# Nanobody replacements at the uL23 interface

The target is the bacterial large ribosomal subunit protein uL23.

Target sequence: MDPYTIVKYPLITEKSTLLGADNQYVFEVDTKANKVEIAKAVSTIFKVDVDKVRTLNVKPEQRPFGSRARKRKARKKAIVTLKAGHKIDLAI

Starting nanobody, numbered sequentially rather than by an antibody scheme: QVQLQESGGGLVQPGGSLRLSCAASGTSSGFFLMGWYRQAPGKERELVASIWLSGYTKYAESVEGRFTISRDNVKNTLYLQMNSLKPEDTAMYYCRDNIPKSWGQGTQVTVSS

This is the structural model for those sequences.
């Protein structure tokens, strides 16, 4: 997979800011990407060594029968832990 | 190697508008994360706005609602539309490719009566 299509954008919250102090970064990623592909993508894009990746599948909101709308598609988040001494500049 | 060329700076009155452009060429990075920075005399260079290849954007509080960052991925060109300009927006504006870290030479924006 193309690394630049796997990593979409950072998820920036008060909690994610605290994780950055612990070398952990949260990204929205392609739903088809696995942990190995995400680790390689982050390493390639940001020129850092990745220690581990955790993924979370975010289910789309669904309505009961008769609903004309589905709120959003499934999404995937990745919590990426870098090896000691590595940092990512997210330009935020 | 990435080459970045800014244009569109100049002298403008308060309340006026300018559109900055940054032509990007070179490297195979795909210009994944780009941004506009500015540096006023005697101050540190600061982030104005950034944009990811996905279209995700972030703005400094001081410019939010007045400035708009955008990109044309076909032309590899980064833009900054600056509206409602104020004297405190006076600075040298730099285009940056964040990965690999590369800077343009800058374009001067001066907001004065």
């Amino acid at each position: 997979m193309d690394p630049y299509t796997i990593v979409k954008y950072p998820l920036i919250t008060e909690k994610s800011t605290l994780l950055g102090a612990d070398n952990q970064y949260v990204f929205e990623v392609d739903t088809k990407a696995n942990k190995v592909e995400i680790a390689k993508a982050v390493s390639t894009i940001f020129k850092v060594d990745v220690d581990k990746v955790r993924t979370l599948n975010v289910k789309p909101e669904q309505r009961p029968f008769g609903s004309r709308a589905r709120k959003r598609k499934a999404r995937k988040k990745a919590i990426v832990t870098l090896k000691a001494g590595h940092k990512i500049d997210l330009a935020i | 190697q990435v080459q970045l060329q800014e244009s569109g700076g100049g002298l403008v009155q308060p309340g006026g508008s300018l559109r900055l452009s940054c032509a990007a060429s070179g490297t195979s990075s795909g210009f994944f994360l780009m941004g506009w920075y500015r540096q006023a005399p005697g101050k540190e260079r600061e982030l104005v706005a950034s944009i990811w290849l996905s279209g995700y954007t972030k703005y400094a509080e001081s410019v939010e609602g007045r400035f708009t960052i955008s990109r044309d991925n076909v032309k590899n060109t980064l833009y900054l539309q600056m509206n409602s300009l104020k004297p405190e927006d006076t600075a040298m504006y730099y285009c940056r490719d964040n990965i690999p870290k590369s800077w343009g030479q800058g374009t001067q924006v001066t907001v004065s009566s």

Every structure and binding outcome here comes from computation, not from measurement.

## CDR3 and target D89

Round 1. True or false: relative to the starting design, the first reference, the binder replacement N98→V is predicted to favor binding.

Result: False; it is predicted to disfavor binding. Binder N98 hydrogen-bonds to the backbone of target D89, which a valine side chain cannot do. Valine rests against target I92 instead, while binder L33 loses target L90 and A91, and binder L47 loses target A91. The new packing apparently cannot repay those losses, and the reference stays.

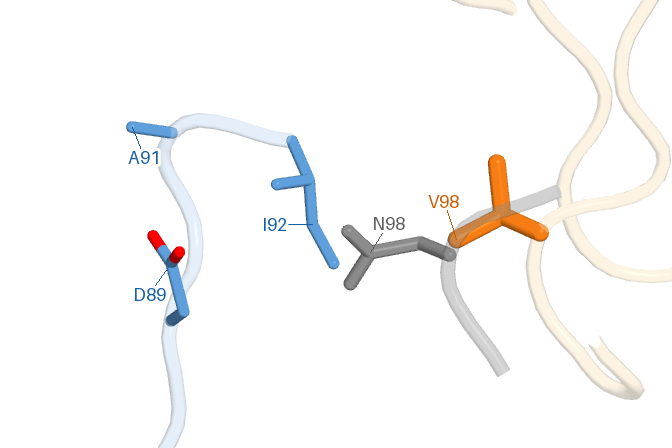
Binder N98→V, with the old side chain in gray, the new one in orange, and target D89, A91 and I92 in blue. Only one of the repeated predictions is pictured each time, with dashes for its possible hydrogen bonds; the description keeps to bonds found in a majority of the models.

Round 2. After R96→Y, does predicted binding go down?

Result: Yes, it goes down, so the replacement is dropped. Binder R96 forms a salt bridge with target D89, whereas uncharged tyrosine finds no lasting partner. Binder K101 takes over the bridge, but binder L33, W52 and Y56 each lose some packing, which may explain why that rescue falls short.

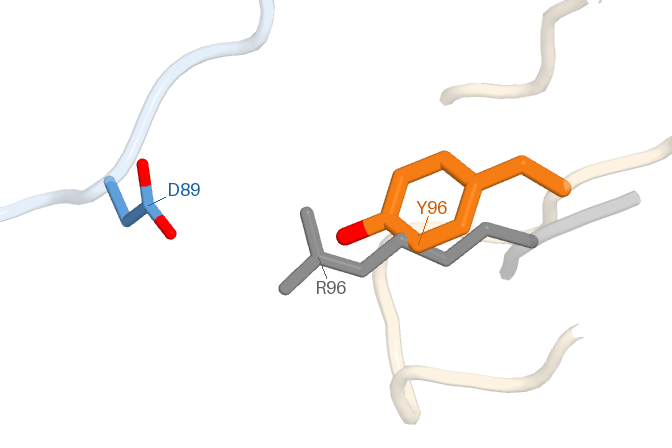
Binder R96→Y with target D89.

## CDR2 and its surroundings

Round 3. For predicted binding, is S29→A/W52→F/S54→D an upgrade or a downgrade?

Result: A large downgrade, with no reliable placement on the target. In the reference, binder W52 covers target Y9, P10, F27, F46 and L90, binder S54 hydrogen-bonds to the backbone of target K8, and binder S29 grazes target Y4. Phenylalanine may underfill that hydrophobic patch, and aspartate lacks serine's hydroxyl, but neither effect is isolated. The reference stands.

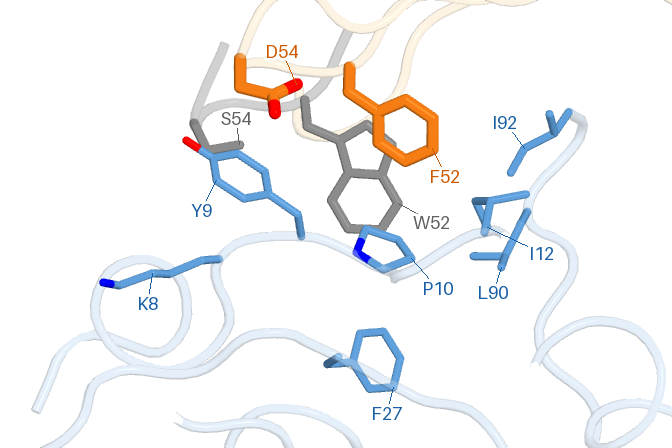
Binder W52→F/S54→D with target K8, Y9, P10, F27 and L90.

Round 4. Would S54→W/N98→G be expected to bind less well than the reference?

Result: Yes, far less well, and it is discarded. Binder S54 and N98 hydrogen-bond to the target backbone at K8 and D89, respectively. Tryptophan may crowd the first site, and glycine has no side chain for the second, though the variant's binding geometry is too uncertain to confirm this.

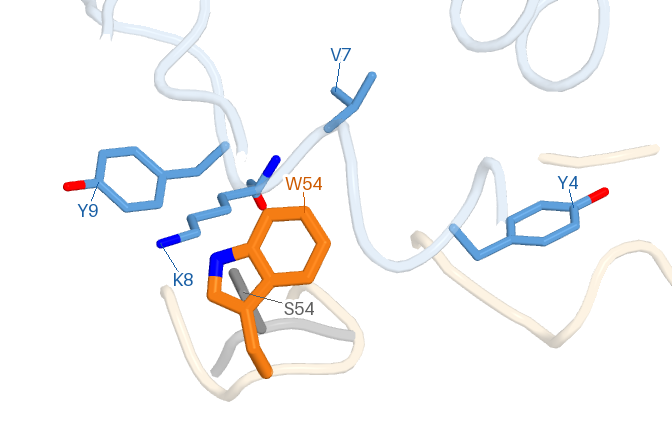
Binder S54→W, laid onto the earlier design's pose, with target Y4, V7, K8 and Y9.

Round 5. Does W52→Y/L53→M/N98→T improve or worsen predicted binding?

Result: It worsens it greatly, and no dependable complex emerges. Tyrosine offers a smaller, more polar ring to the patch beneath binder W52, and threonine may be too short to reach the backbone of target D89. Binder L53 only brushes target Y4. The blame cannot be divided, and none of these replacements is kept.

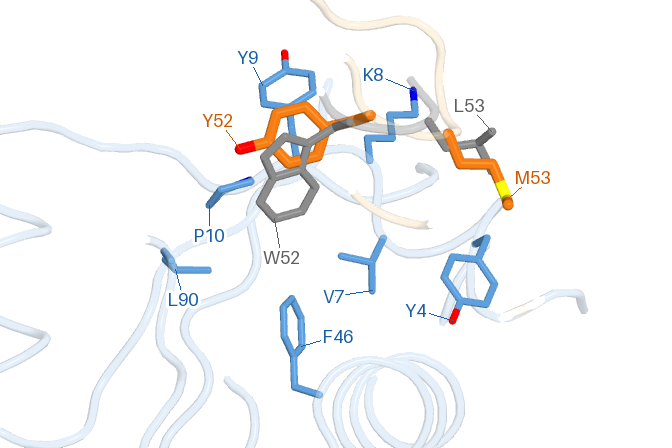
Binder W52→Y/L53→M with target Y4, Y9, P10, F46 and L90.

## Around target Y9 and the target's C-terminus

Round 6. Is predicted binding better after L33→V/K58→R, or not?

Result: Better, yes, and this becomes the reference. Binder K58 lies against target I92, while arginine, with its broad hydrogen-donating tip, bonds to the backbone of target L90 and I92. Binder position 33 trades target L90 and A91 for target I92, which binder W52 and N98 now also touch. Binder L47 loses its packing, and binder S50 its backbone bond to target A91. Arginine's bonds plausibly help, but the credit belongs to the pair.

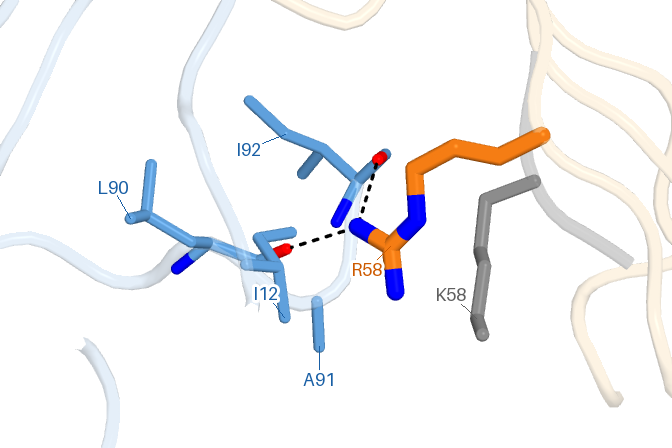
Binder K58→R with target I12, L90, A91 and I92.

Round 7. True or false: relative to the new reference, S29→R/Y56→D is predicted to favor binding.

Result: False; it is predicted to disfavor binding strongly, and is set aside. Binder S29 rests on target Y4, and binder Y56 on target Y9. The variant cannot be placed with confidence, but trading a ring for a small charged group probably sacrifices aromatic packing. The arginine may also contribute.

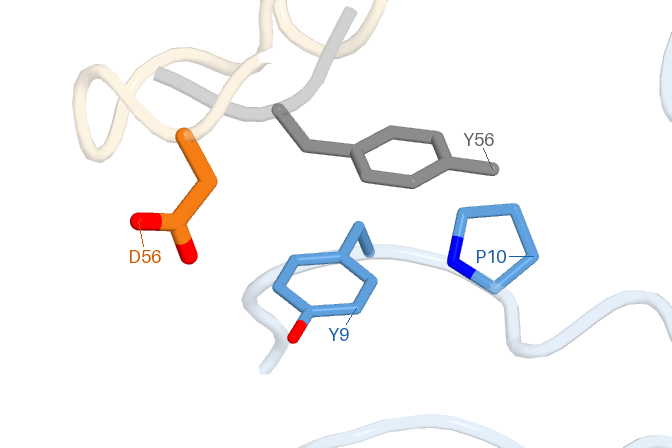
Binder Y56→D with target Y9 and P10.

Round 8. Does predicted binding fall after R58→S?

Result: Yes, sharply, so binder R58 stays. Serine loses the backbone bonds to target L90 and I92 and hardly reaches the latter. The binder shifts, gaining contacts such as its F32 against target F46, while its W52 and N98 leave target I92. This lone replacement suggests that position 58 needs length to hold the target's tail.

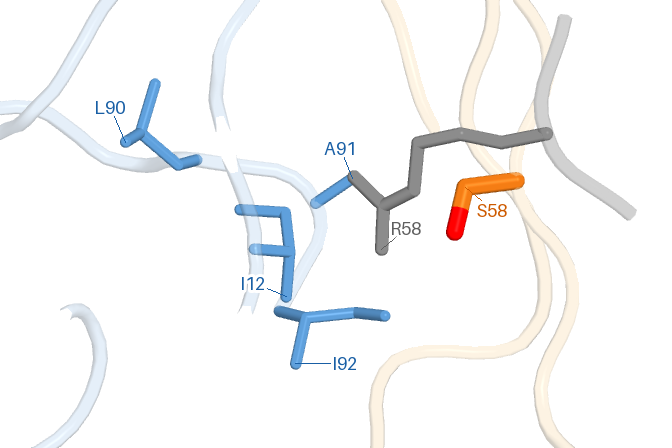
Binder R58→S with target I12, L90, A91 and I92.

Round 9. Is V33→A an upgrade or a downgrade for modelled binding?

Result: A large downgrade, and it is not kept. Binder V33 sits against target I92, which alanine scarcely reaches. With no other contact changing, the likely cause is a gap where valine's methyl groups supply hydrophobic packing.

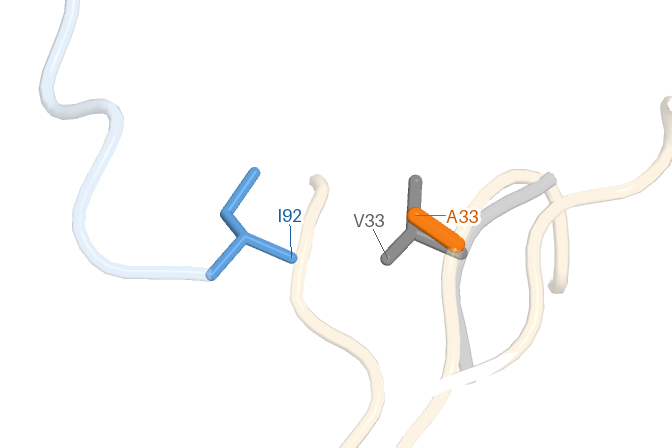
Binder V33→A with target I92.

Round 10. Is S50→A/Y56→M/R58→W predicted to bind less well than the reference?

Result: Yes, far less well, with no trustworthy bound arrangement. Binder S50 only skims target I92, but methionine removes the ring facing target Y9, and tryptophan is unlikely to reproduce arginine's bonds to the target backbone. Any of these could matter, and the reference holds.

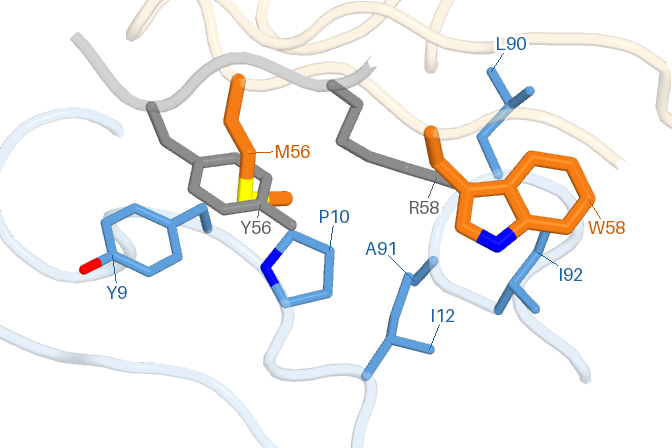
Binder Y56→M/R58→W with target Y9, P10, L90 and I92.

Round 11. Should Y56→R/R58→F be expected to improve or worsen binding?

Result: It worsens predicted binding greatly and is dropped. The aromatic and the positive charge effectively change places, leaving no ring for target Y9 and no donor at binder position 58 for the target backbone. The complex is uncertain, but these chemistries appear not to be interchangeable.

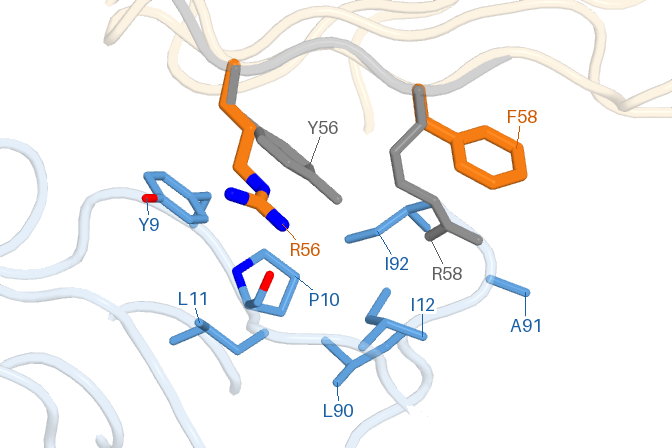
Binder Y56→R/R58→F, laid onto the earlier design's pose, with target Y9, P10, L90 and I92.

## CDR1 and CDR2 along target Y4 to P10

Round 12. Is computed binding better after G30→K, or not?

Result: Better, yes, and binder K30 joins the reference. Glycine has no stable contact here, whereas lysine lies against target Y4, taking over from binder S29. No salt bridge appears, so the benefit plausibly comes from lysine's long hydrocarbon stem meeting the aromatic ring.

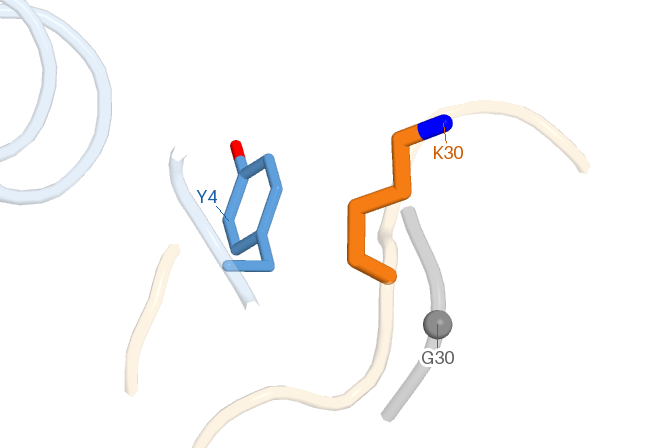
Binder G30→K with target Y4.

Round 13. True or false: W52→M/R58→W is expected to favor binding over the reference.

Result: False; predicted binding is far weaker, and the reference remains. Binder W52 now spans target Y9, P10, F46 and I92, a surface that flexible methionine probably covers poorly. The arginine that bonds to the target backbone goes too. With no credible bound structure, the effects cannot be separated.

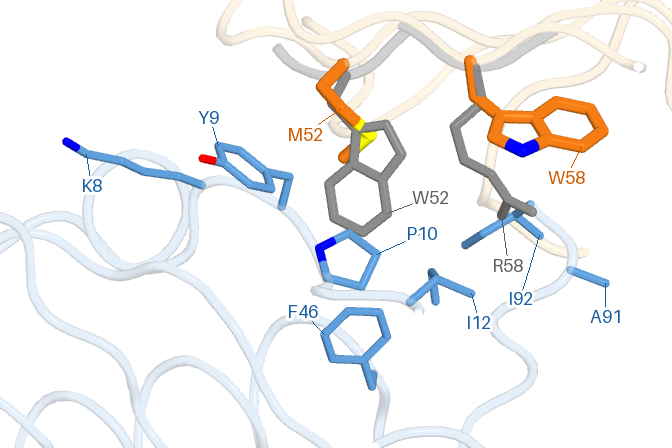
Binder W52→M/R58→W, laid onto the earlier design's pose, with target Y9, P10, F46 and I92.

Round 14. After S50→M/W52→I/Y56→W, does modelled binding go down?

Result: Yes, steeply, and the variant is rejected. Isoleucine removes the broad ring over target Y9, P10 and F46, while the other replacements add bulk near target I92 and Y9. The geometry is unresolved, but larger neighbors do not seem to compensate for losing binder W52.

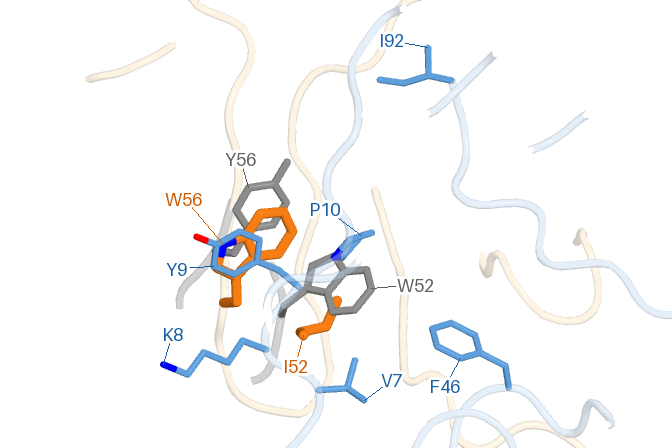
Binder W52→I/Y56→W with target Y9, P10, F46 and I92.

Round 15. For predicted binding, is F32→L/L53→M/Y56→S an upgrade or a downgrade?

Result: A large downgrade, lacking a convincing placement, so the reference stays. Binder F32 nestles against target Y4, V7 and I45, and binder Y56 against target Y9. Removing both rings probably strips away hydrophobic cover, though the change at binder L53 could matter too.

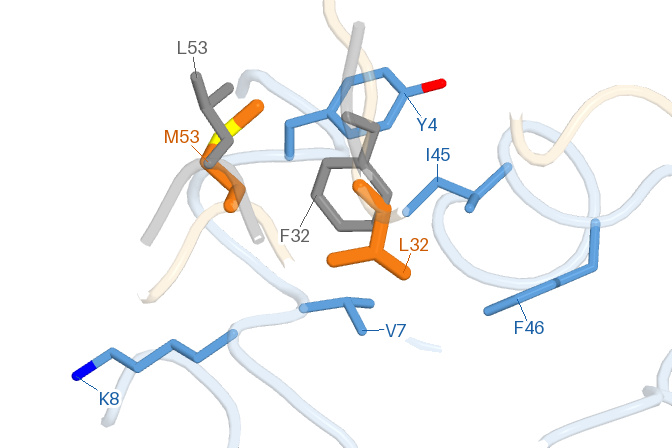
Binder F32→L/L53→M with target Y4, V7, I45 and F46.

Round 16. Would L53→G be predicted to bind less well than the reference?

Result: Yes, far less well, so leucine is retained. Binder L53 makes only glancing contact with target Y4, and glycine makes none that lasts, so the contacts do not explain so large an effect. Glycine might loosen the loop carrying binder W52 and S54.

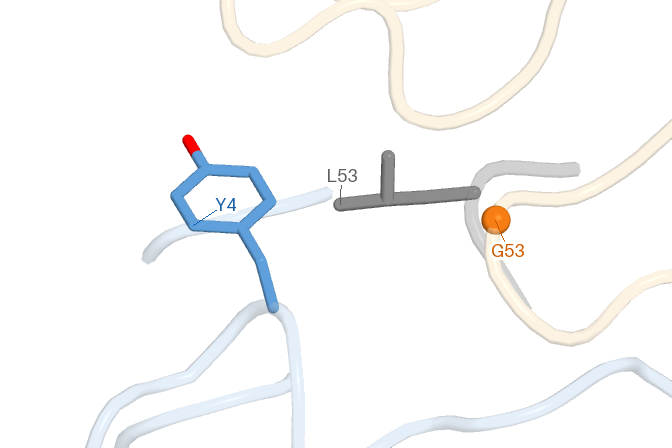
Binder L53→G with target Y4.

## CDR3 and the neighboring loops

Round 17. Does P100→E improve or worsen computed binding?

Result: Neither; it looks about neutral, and the reference is unchanged. Binder P100 has no steady partner, while glutamate forms a salt bridge with target K47. Binder W52 exchanges target I92 for target K8 and F27, and binder Y56 gains target P10. The cost of drawing charges away from water may cancel the bridge's benefit.

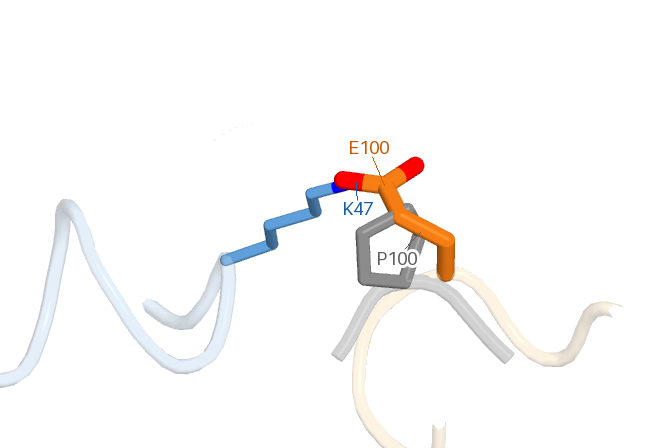
Binder P100→E with target K47.

Round 18. Is predicted binding better after R58→W/I99→W, or not?

Result: No, it is far worse, and both are dropped. Binder I99 fits against target I45 and F46, where tryptophan may be too bulky. Losing binder R58 could also account for the decline, and the variant's position is too doubtful to decide.

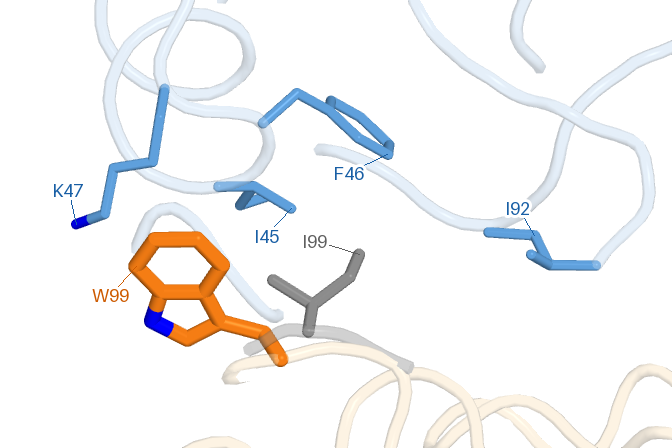
Binder I99→W, laid onto the earlier design's pose, with target I45, F46, K47 and I92.

Round 19. True or false: relative to the reference, F31→M/V33→L/P100→E is predicted to favor binding.

Result: True, and all three are carried forward. Restored binder L33 meets target L90 and A91, and binder E100 bridges to target K47. Binder position 31 has no steady contact before or after. Binder L47 regains target A91 and I92, and binder S50 its backbone bond to target A91, while binder W52, R58 and N98 release target I92. Since P100→E alone is about neutral, the gain probably involves the other replacements or the combination.

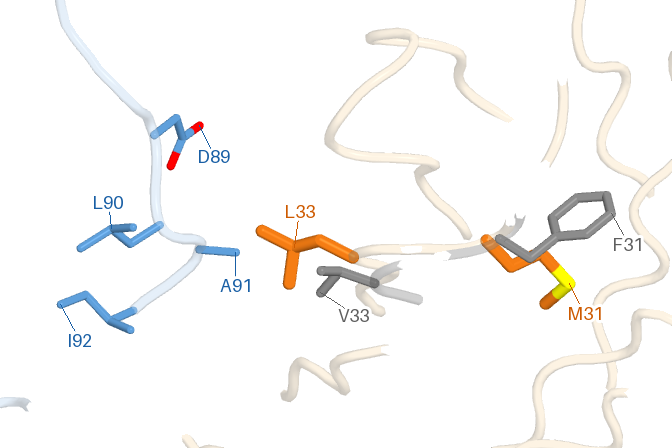
Binder F31→M/V33→L with target D89, L90, A91 and I92.

## What uL23 wants from a binder

The best design overall carries G30→K/F31→M/K58→R/P100→E. It is predicted to bind far better than the start, through a confidently modelled interface.

Final sequence: QVQLQESGGGLVQPGGSLRLSCAASGTSSKMFLMGWYRQAPGKERELVASIWLSGYTRYAESVEGRFTISRDNVKNTLYLQMNSLKPEDTAMYYCRDNIEKSWGQGTQVTVSS

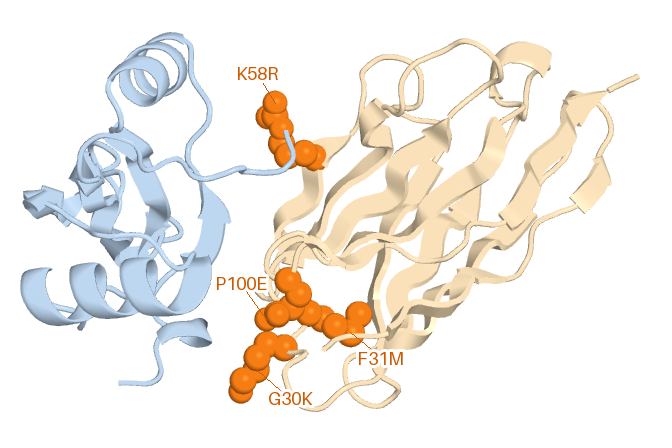
The whole final complex, with the target in pale blue, the binder in pale orange, and side chains that differ from the start as orange spheres.

The predictions favor an aromatic center: binder W52 over target Y9, P10, F27, F46 and L90, binder Y56 on target Y9 and P10, and binder F32 against target Y4, V7, I45 and F46. These rings are replaced only in combinations, so their individual importance is inferred. Around them, the favored packing puts binder K30 on target Y4, binder I99 on target F46, and binder L33 and L47 on the target's tail.

The preferred polar groups often address the target's backbone: binder S50 at target A91, binder S54 at target K8, and binder N98 at target D89. Binder R96 pairs with the charge of target D89, while the bridge from binder E100 to target K47 brings no clear gain alone. Binder position 58 does best with a long, basic side chain, although its arginine finally rests against target I12, so its earlier backbone bonds may not be the whole explanation.

The predictions disfavor shrinking binder position 33 to alanine, 53 to glycine or 58 to serine, as well as R96→Y, N98→V and every tested combination that disturbs the aromatic center.